# Substitutions in an antibody Fv against a BON domain-containing protein

The target is a BON domain-containing protein from Micromonosporaceae, possibly a single domain of it.

Target sequence: MIIDQHVESELHQLLIEDERIAEQGIRVVRTEDGVSLVGEVESADRRDLICQVIAEAFPELPVHCNIGLTRVHEPQDVEEL

Starting Fv, with heavy (HC) and light (LC) chains each numbered sequentially: VH: QVQLVQSGAEVKKPGESVKVSCKASGYTFTDYAIHWVRQAPGQGLEWMGWINPRNDRIQYNEKFKGRVTITADKSTSTAYMELSSLRSEDTAVYYCARLGMYDAYWGQGTTVTVSS VL: DIQMTQSPSSLSASVGDRVTITCKASQNVLSLLAWYQQKPGKAPKLLISSASRLGSGVPSRFSGSGSGTDFTLTISSLQPEDFATYFCQQHRRSPRTFGQGTKVEIK

Co-folded model of the target and the binder:
């Protein structure tokens, strides 16, 4: 699937404005087959929520969750999806 | 030529279940979600849920929670929607649809009539 | 649930008329809004995605505008094949919801 600039802009807007998320530090990066979300959040549950909210709006979009965890004592370095 | 072909019309009694099939062709089945939408006679459209055949991720409209089951069979490129504990108000045309980011394709609809 | 309210519920128009249909969301849906056309006995057909993107094969007389909560579908010059019911649909949040529809009839 080819992701254009319009879809990237909508995804970024969703990340910023969705009241469940409201994350300003997550970037949307295009990949060959979809998008990668890059940044840091406070918990694995929050990372999973972000990816779920995007899937809700764009269910067929491949999303690679490269979101790390802050306050490191068990860093998350495994890409999911 | 993307095509979604649904199973035929069904007549059911209250309390029974119905399972509607949706066979996809003309595209890679696992690349797109399949949505289910119904339309009661003379009424608007009501979204029931979707399935992503790539990973079997599913989302349901909570209105139907516990009564609707959506599945997909990758080997036959076919999606299914089963609605249980049927009531007269479930009488509707049931559509499957591929609602992508740029295009939409709809099945022909399956009329389900629930009458005593 | 995000409620989608269309105005008007129906209208009568002549071939060549400019037709405007509005859709109001009860919550911000960003630009995650589509417009569909449905003729009797047929499945809906996509006209506009992402509030303003013209669907594949859709005539340029159709256009969409708006963001947030207020959206408009415009038919610049109504044609005989445009007599149908039109629905807006949001996909920002589950459940995806449709407007109640706007029926466009021959005057």
């Amino acid at each position: 699937m080819i992701i254009d600039q319009h879809v990237e802009s909508e995804l970024h807007q969703l990340l910023i404005e969705d009241e469940r998320i409201a994350e300003q530090g997550i970037r949307v990066v295009r990949t060959e087959d979809g998008v990668s979300l890059v940044g840091e959040v406070e918990s694995a549950d929050r990372r999973d929520l972000i990816c779920q909210v995007i899937a809700e709006a764009f269910p067929e979009l491949p999303v690679h969750c490269n979101i790390g965890l802050t306050r490191v004592h068990e860093p998350q370095d495994v890409e999911e999806l | 030529q993307v095509q979604l072909v649904q199973s035929g019309a069904e007549v059911k009694k209250p309390g029974e279940s119905v399972k509607v099939s949706c066979k996809a062709s003309g595209y890679t089945f696992t690349d797109y979600a399949i949505h289910w939408v119904r339309q009661a006679p003379g009424q608007g459209l009501e979204w029931m849920g979707w399935i992503n055949p790539r990973n079997d991720r599913i989302q349901y409209n909570e209105k139907f929670k516990g009564r609707v089951t959506i599945t997909a069979d990758k080997s036959t490129s076919t999606a299914y929607m089963e609605l249980s504990s049927l009531r007269s108000e479930d009488t509707a045309v049931y559509y499957c649809a591929r609602l992508g980011m740029y295009d939409a394709y709809w099945g022909q609809g399956t009329t389900v009539t629930v009458s005593s | 649930d995000i409620q989608m309210t269309q105005s008007p519920s129906s209208l009568s128009a002549s071939v060549g008329d400019r037709v405007t249909i509005t859709c109001k969301a009860s919550q911000n849906v960003l630009s995650l809004l589509a417009w569909y056309q449905q003729k009797p006995g047929k499945a809906p057909k996509l006209l506009i995605s992402s509030a303003s993107r013209l669907g594949s094969g859709v005539p340029s007389r159709f256009s969409g505008s708006g963001s947030g909560t207020d959206f408009t579908l415009t038919i610049s010059s109504l044609q005989p094949e445009d007599f149908a019911t039109y629905f807006c649909q949001q996909h920002r949040r589950s459940p995806r919801t449709f407007g109640q529809g706007t029926k466009v009839e021959i005057k």

All structures and outcomes here come from computer prediction, and no binding has been measured.

## CDR-H3, CDR-L1 and their neighbors

The first mutant combines HC M101V with LC S31N and ranks lower than the starting Fv. HC Met101, in CDR-H3, rests against target Met1, Val7 and Phe58 and hydrogen-bonds through its backbone to Glu60, while LC Ser31 only grazes target Glu10. Valine may be too short for that hydrophobic patch, but the mutant cannot be placed reliably, and either substitution could be responsible. The starting Fv remains the working design.

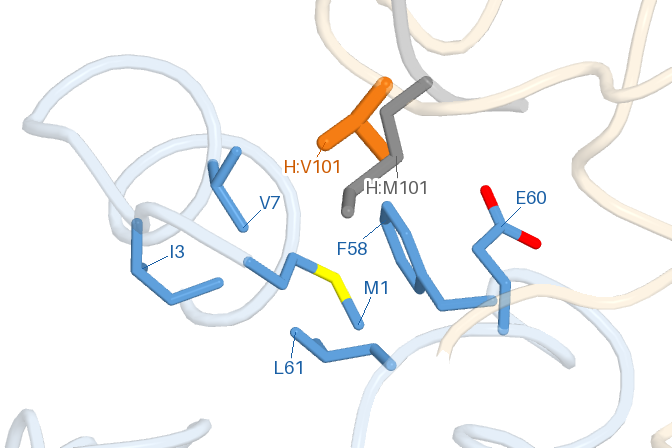
HC M101V near target Met1, Val7, Phe58 and Glu60, with the old side chain gray, the new one orange and target residues blue. In every panel, a dashed line is a polar contact in that particular model; a bond that most other predictions lack is treated as absent in the text.

HC Y102V with LC L30E ranks far worse. HC Tyr102 hydrogen-bonds to target Asp4 and lies against Val7, and LC Leu30 covers Gln13, Leu14 and Glu17 on a target helix. The mutant's position is uncertain, but a glutamate would plausibly be unwelcome between a leucine and another acid. Neither substitution is kept.

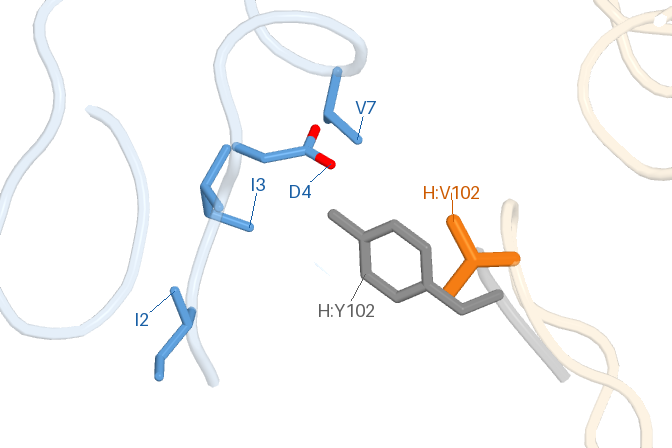
HC Y102V beside target Asp4 and Val7, overlaid on the working design's pose.

Pairing LC L30M with LC R92Q also gives a far lower rank. Methionine is a more flexible replacement for the leucine, and glutamine removes the charge with which LC Arg92, in CDR-L3, forms salt bridges to target Asp18 and Glu19. With no trustworthy model of the complex, the cause stays open, and both are dropped.

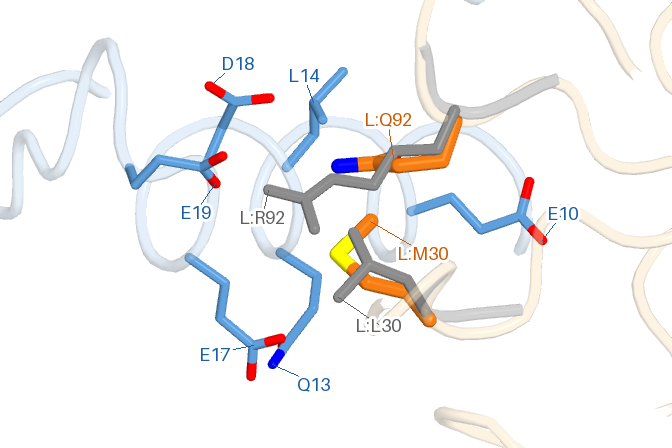
LC L30M and R92Q near target Leu14, Glu17, Asp18 and Glu19, overlaid on the working design's pose.

LC L32Y, made alone, ranks much worse. LC Leu32 sits against target Glu10 and Phe58, where the two helices meet. The mutant has no dependable placement, and a reasonable inference is that this space cannot take a longer, rigid ring. Leucine stays.

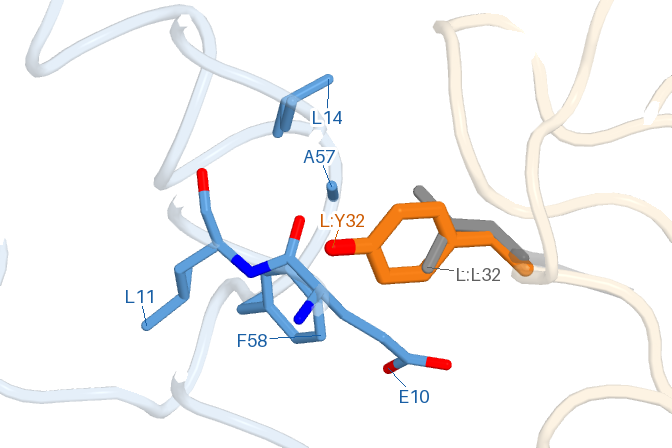
LC L32Y among target Glu10, Leu14, Ala57 and Phe58, overlaid on the working design's pose.

The mutant carrying HC N52D and HC M101W ranks far below the working design. HC Asn52, in CDR-H2, hydrogen-bonds to the backbone of target Pro59. Aspartate cannot donate such a bond and brings negative charge toward an acidic surface, while tryptophan greatly enlarges the side chain facing target Val7 and Phe58. Either might explain why the prediction finds no clear arrangement, and neither is retained.

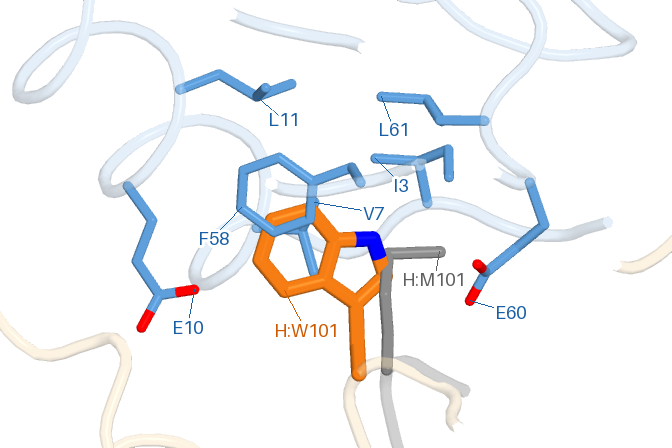
HC M101W near target Val7, Glu10, Phe58 and Glu60, overlaid on the working design's pose.

HC H35L together with HC M101Y ranks far lower. HC His35 makes only glancing contact with target Pro59, although this position commonly helps support the binding loops, so replacing it could act indirectly. The complex is too uncertain to show what the tyrosine does in place of HC Met101. The pair is set aside.

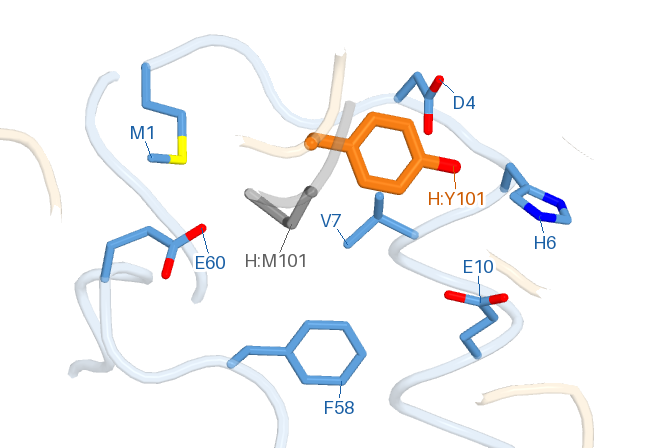
HC M101Y near target His6, Val7, Glu10 and Phe58, overlaid on the working design's pose.

## CDR-L3, CDR-H1 and the target's acidic loops

LC L30I with LC R93L leaves the rank essentially unchanged. Isoleucine covers the same target residues as leucine: Gln13, Leu14 and Glu17. LC Leu93 gives up the arginine's salt bridge to target Glu19, but also removes a positive charge from beside target Arg20, and these effects may cancel. Elsewhere, LC Leu32 reaches target Leu14, LC Arg92 nears target Arg20, and the contacts of HC Tyr32 with target Glu60 and LC Ser94 with target Glu56 lapse. Neither substitution is adopted.

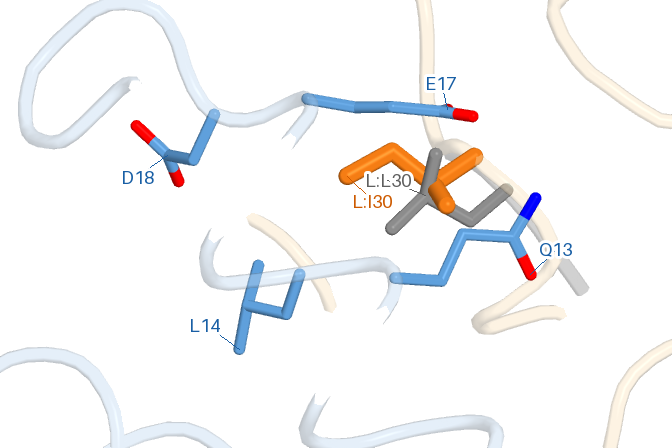
LC L30I beside target Gln13, Leu14, Glu17 and Asp18.

HC A33V plus LC R92Y ranks higher. In CDR-H1, HC Val33 extends the alanine's contact with target Pro59 to include Glu60. LC Tyr92 gives up the arginine's salt bridges, but its ring lies against target Leu14 and Asp18, and it hydrogen-bonds to Asp18. The added nonpolar contact may outweigh both the lost charge pairing and a lost backbone bond from HC Met101 to target Glu60, though the credit cannot be divided. Both substitutions enter the working design.

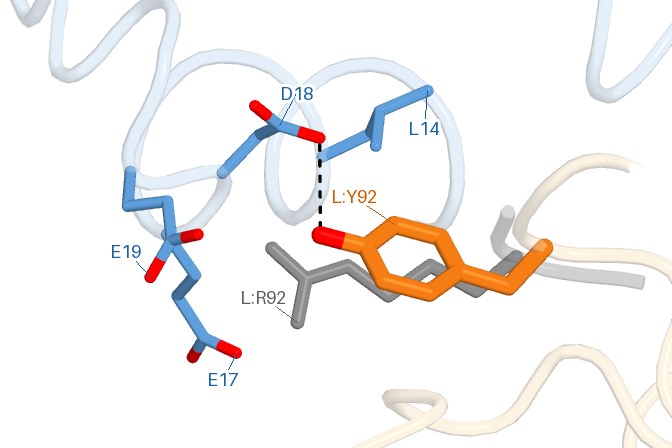
LC R92Y near target Leu14, Glu17, Asp18 and Glu19.

On its own, HC V33S ranks worse. Serine still touches target Pro59 and adds a hydrogen bond to its backbone, but loses valine's contact with Glu60. HC Met101 also recovers its backbone bond, and HC Gln59 meets target Glu56. Since these gains do not compensate, nonpolar bulk appears to suit this spot better than a small polar group. Valine is kept.

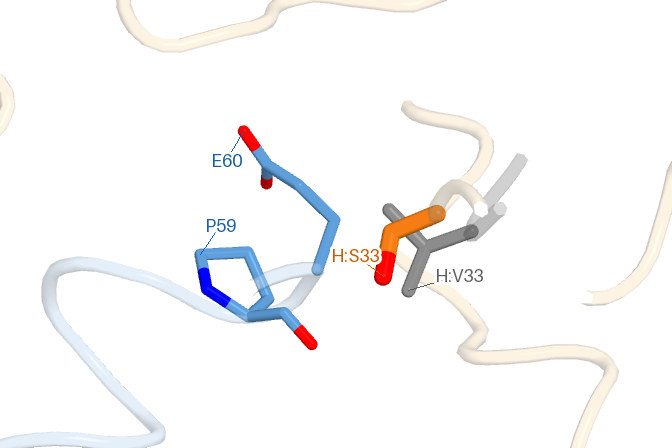
HC V33S beside target Pro59 and Glu60.

With LC R93F and LC S94G, the mutant ranks much lower. LC Arg93 pairs with target Glu19, and LC Ser94 hydrogen-bonds through its backbone to target Glu56. Leucine at LC 93 was tolerated earlier, so losing the charge is an incomplete explanation. The ring may fit poorly or glycine may loosen the loop, but the binding geometry is unresolved. Both are discarded.

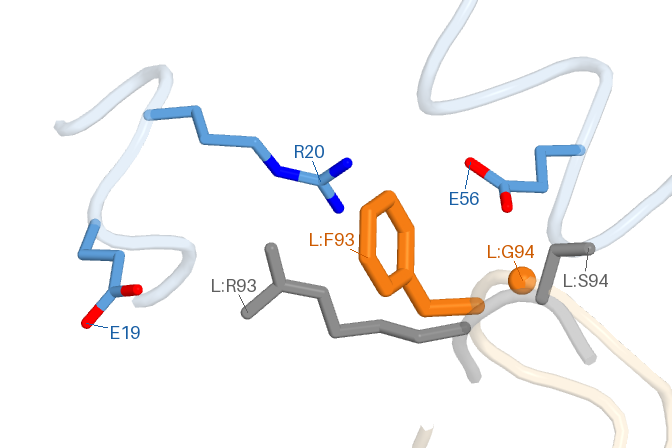
LC R93F and S94G near target Glu19, Arg20 and Glu56, overlaid on the working design's pose.

LC R96K ranks level with the working design. LC Arg96 hydrogen-bonds to the backbone of target Glu56 and Ala57 and touches Pro59, whereas lysine keeps only the bond to Glu56. A positive donor near the exposed carbonyls at this helix end may be sufficient. Arginine remains.

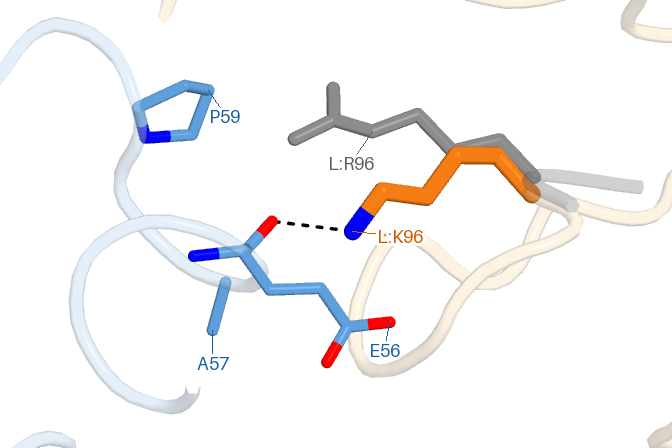
LC R96K beside target Glu56, Ala57 and Pro59.

A far worse rank follows from LC Y92H with LC R93W. Histidine offers a smaller, more polar ring where the tyrosine meets target Leu14 and Asp18, and tryptophan replaces the arginine beside target Glu19 and Arg20. This is another mutant with an aromatic residue at LC 93 that cannot be docked convincingly. That hints at a poor fit, but each had an accompanying substitution. The working design is unchanged.

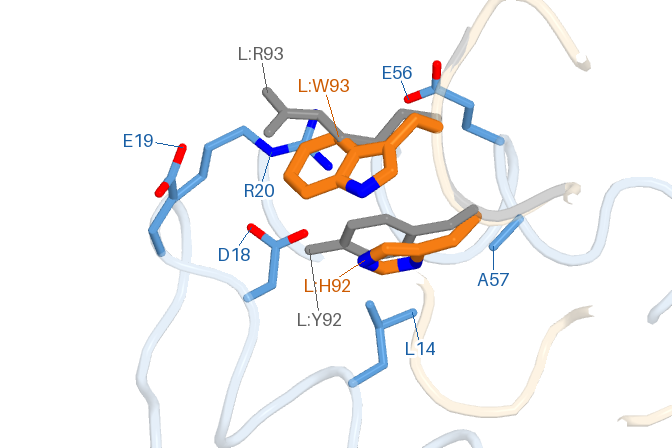
LC Y92H and R93W near target Leu14, Asp18, Glu19 and Arg20, overlaid on the working design's pose.

## The heavy-chain loops around target Val7 and Glu60

HC Y32N combined with HC M101Y ranks better. HC Asn32 retains little of the old tyrosine's contact with target Glu60. HC Tyr101 keeps methionine's contacts with target Val7 and Phe58, trades Met1 for His6 and Glu10, and restores the backbone bond to Glu60. Broader coverage of the helix is a plausible source of the gain. The earlier drop with this tyrosine may therefore reflect HC H35L, although the backgrounds also differ. Both substitutions are carried forward.

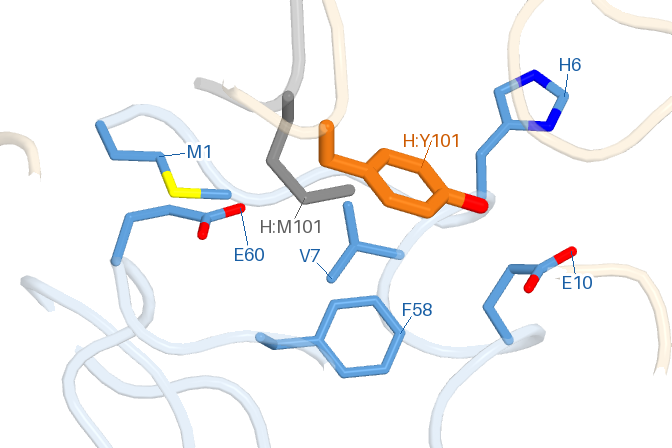
HC M101Y among target Met1, His6, Val7, Glu10, Phe58 and Glu60.

The reversion HC N32Y, made with HC Q59N, ranks about the same. Tyrosine again rests on target Glu60, the shorter HC Asn59 loses its faint contact with target Glu56, and LC Tyr92 fits less closely against target Asp18. This suggests that HC 32 is permissive and that HC Tyr101 mattered more in the previous mutant, though the second substitution prevents a clean test. HC Asn32 and HC Gln59 stay.

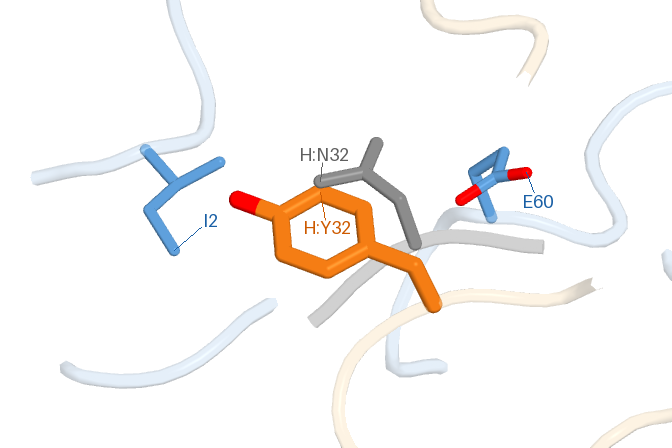
HC N32Y near target Ile2 and Glu60.

HC Y102T with LC Y92V makes no real difference to the rank. HC Thr102 no longer engages target Asp4 or Val7. LC Val92 loses the tyrosine's contacts with target Leu14 and Asp18, but forms a backbone hydrogen bond to Arg20. Meanwhile, LC Leu30 reaches target Gln13 and LC His91 bonds to target Glu10, which may compensate. Neither tyrosine seems indispensable in this background, but both remain.

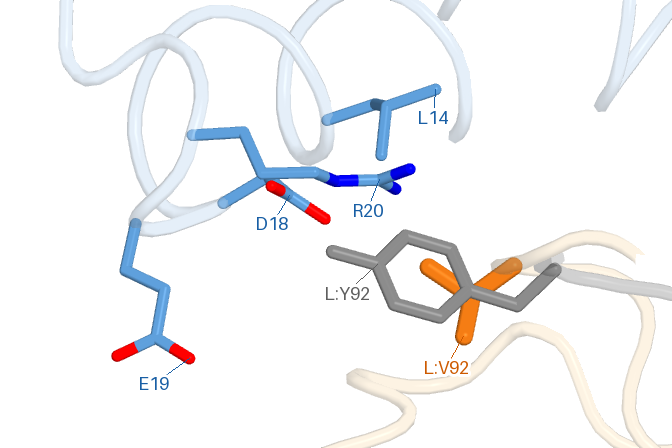
LC Y92V near target Leu14, Asp18, Glu19 and Arg20.

## The light chain against the target's helices

LC L30I, now tested alone, ranks neither higher nor lower. Leucine here touches only target Leu14, while isoleucine also reaches Gln13 and Glu17, and LC Ser31 gains a hydrogen bond to target Glu10. The two similarly sized hydrophobic residues seem interchangeable despite the extra contacts, and leucine is retained.

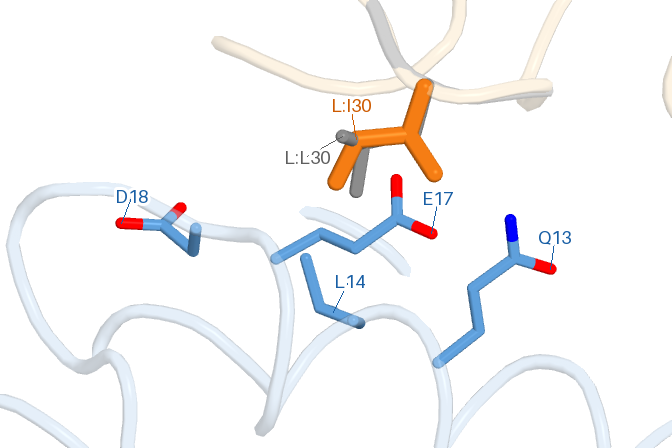
LC L30I against target Gln13, Leu14, Glu17 and Asp18.

The single substitution LC S94V ranks higher. Serine and valine both lie against target Glu56 and hydrogen-bond to it through the backbone, so the contacts do not explain the gain. The branched side chain might steady CDR-L3 or cover more of the glutamate's aliphatic stem. LC Val94 joins the working design.

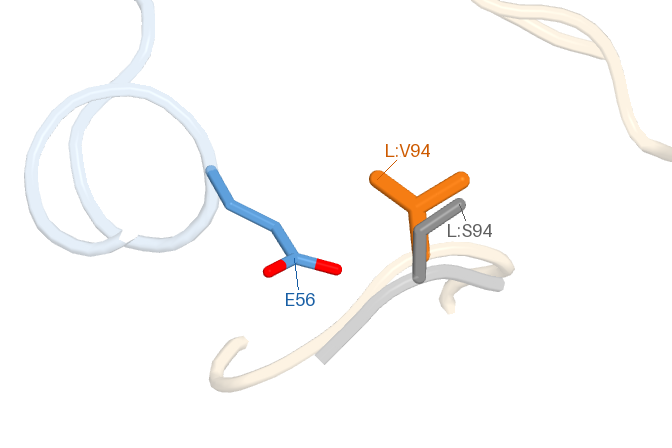
LC S94V beside target Glu56.

Repeated in this background, LC L30I ranks on a par with the working design. Isoleucine adds target Gln13 to leucine's contacts with Leu14 and Glu17, LC Ser31 bonds to target Glu10, and LC Leu32 meets target Phe58. Again, more contacts bring no higher rank, so leucine stays.

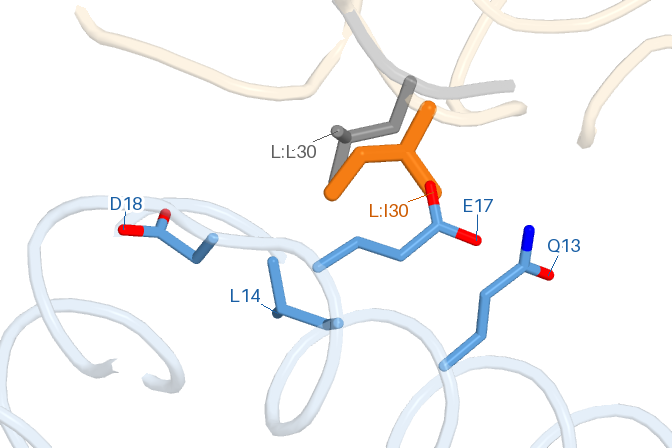
LC L30I near target Gln13, Leu14, Glu17 and Asp18.

## The complete interface

The best design carries HC Y32N, A33V and M101Y with LC R92Y and S94V. It ranks far higher than the starting Fv, and its interface is predicted with moderate confidence.

Final sequences: VH: QVQLVQSGAEVKKPGESVKVSCKASGYTFTDNVIHWVRQAPGQGLEWMGWINPRNDRIQYNEKFKGRVTITADKSTSTAYMELSSLRSEDTAVYYCARLGYYDAYWGQGTTVTVSS VL: DIQMTQSPSSLSASVGDRVTITCKASQNVLSLLAWYQQKPGKAPKLLISSASRLGSGVPSRFSGSGSGTDFTLTISSLQPEDFATYFCQQHYRVPRTFGQGTKVEIK

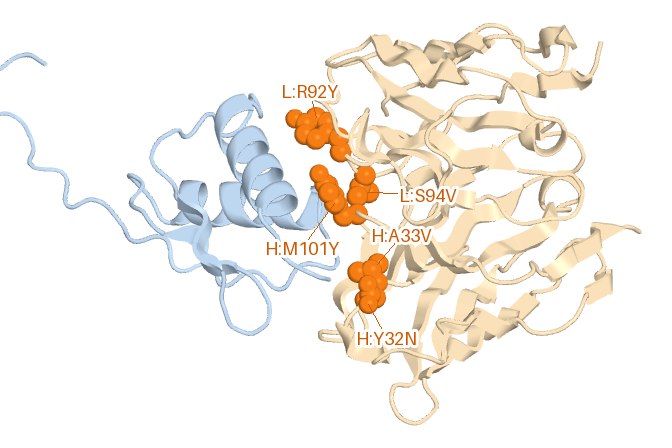
The whole final complex, with the target pale blue, the Fv pale orange and the side chains that differ from the start as orange spheres.

## What this target wants from a binder

Although the site is acidic, the predictions favor nonpolar coverage edged with hydrogen bonds. Tyrosine suits HC 101, where in the final model it covers target Met1, Val7 and Phe58 and bonds to Glu10. Target Pro59 is met by HC Trp50, a hydrogen bond from HC Asn52, and HC Val33, which is preferred to serine. Along target Glu10 to Glu17, the predictions favor leucine at LC 32 and leucine or isoleucine at LC 30, with LC Arg53 bonding to target His6 nearby.

At the end of the target's second helix, valine is favored over serine at LC 94, and either arginine or lysine serves at LC 96. HC Tyr102 and LC Tyr92 bond to target Asp4 and Asp18, respectively, although smaller residues are tolerated there as a pair.

The clearest things to avoid are tyrosine at LC 32 and serine at HC 33, each tested alone. Paired substitutions give weaker warnings against acids at LC 30 or HC 52, aromatics at LC 93, glycine at LC 94 and leucine at HC 35. An extra hydrogen bond or salt bridge should not be assumed to improve predicted binding.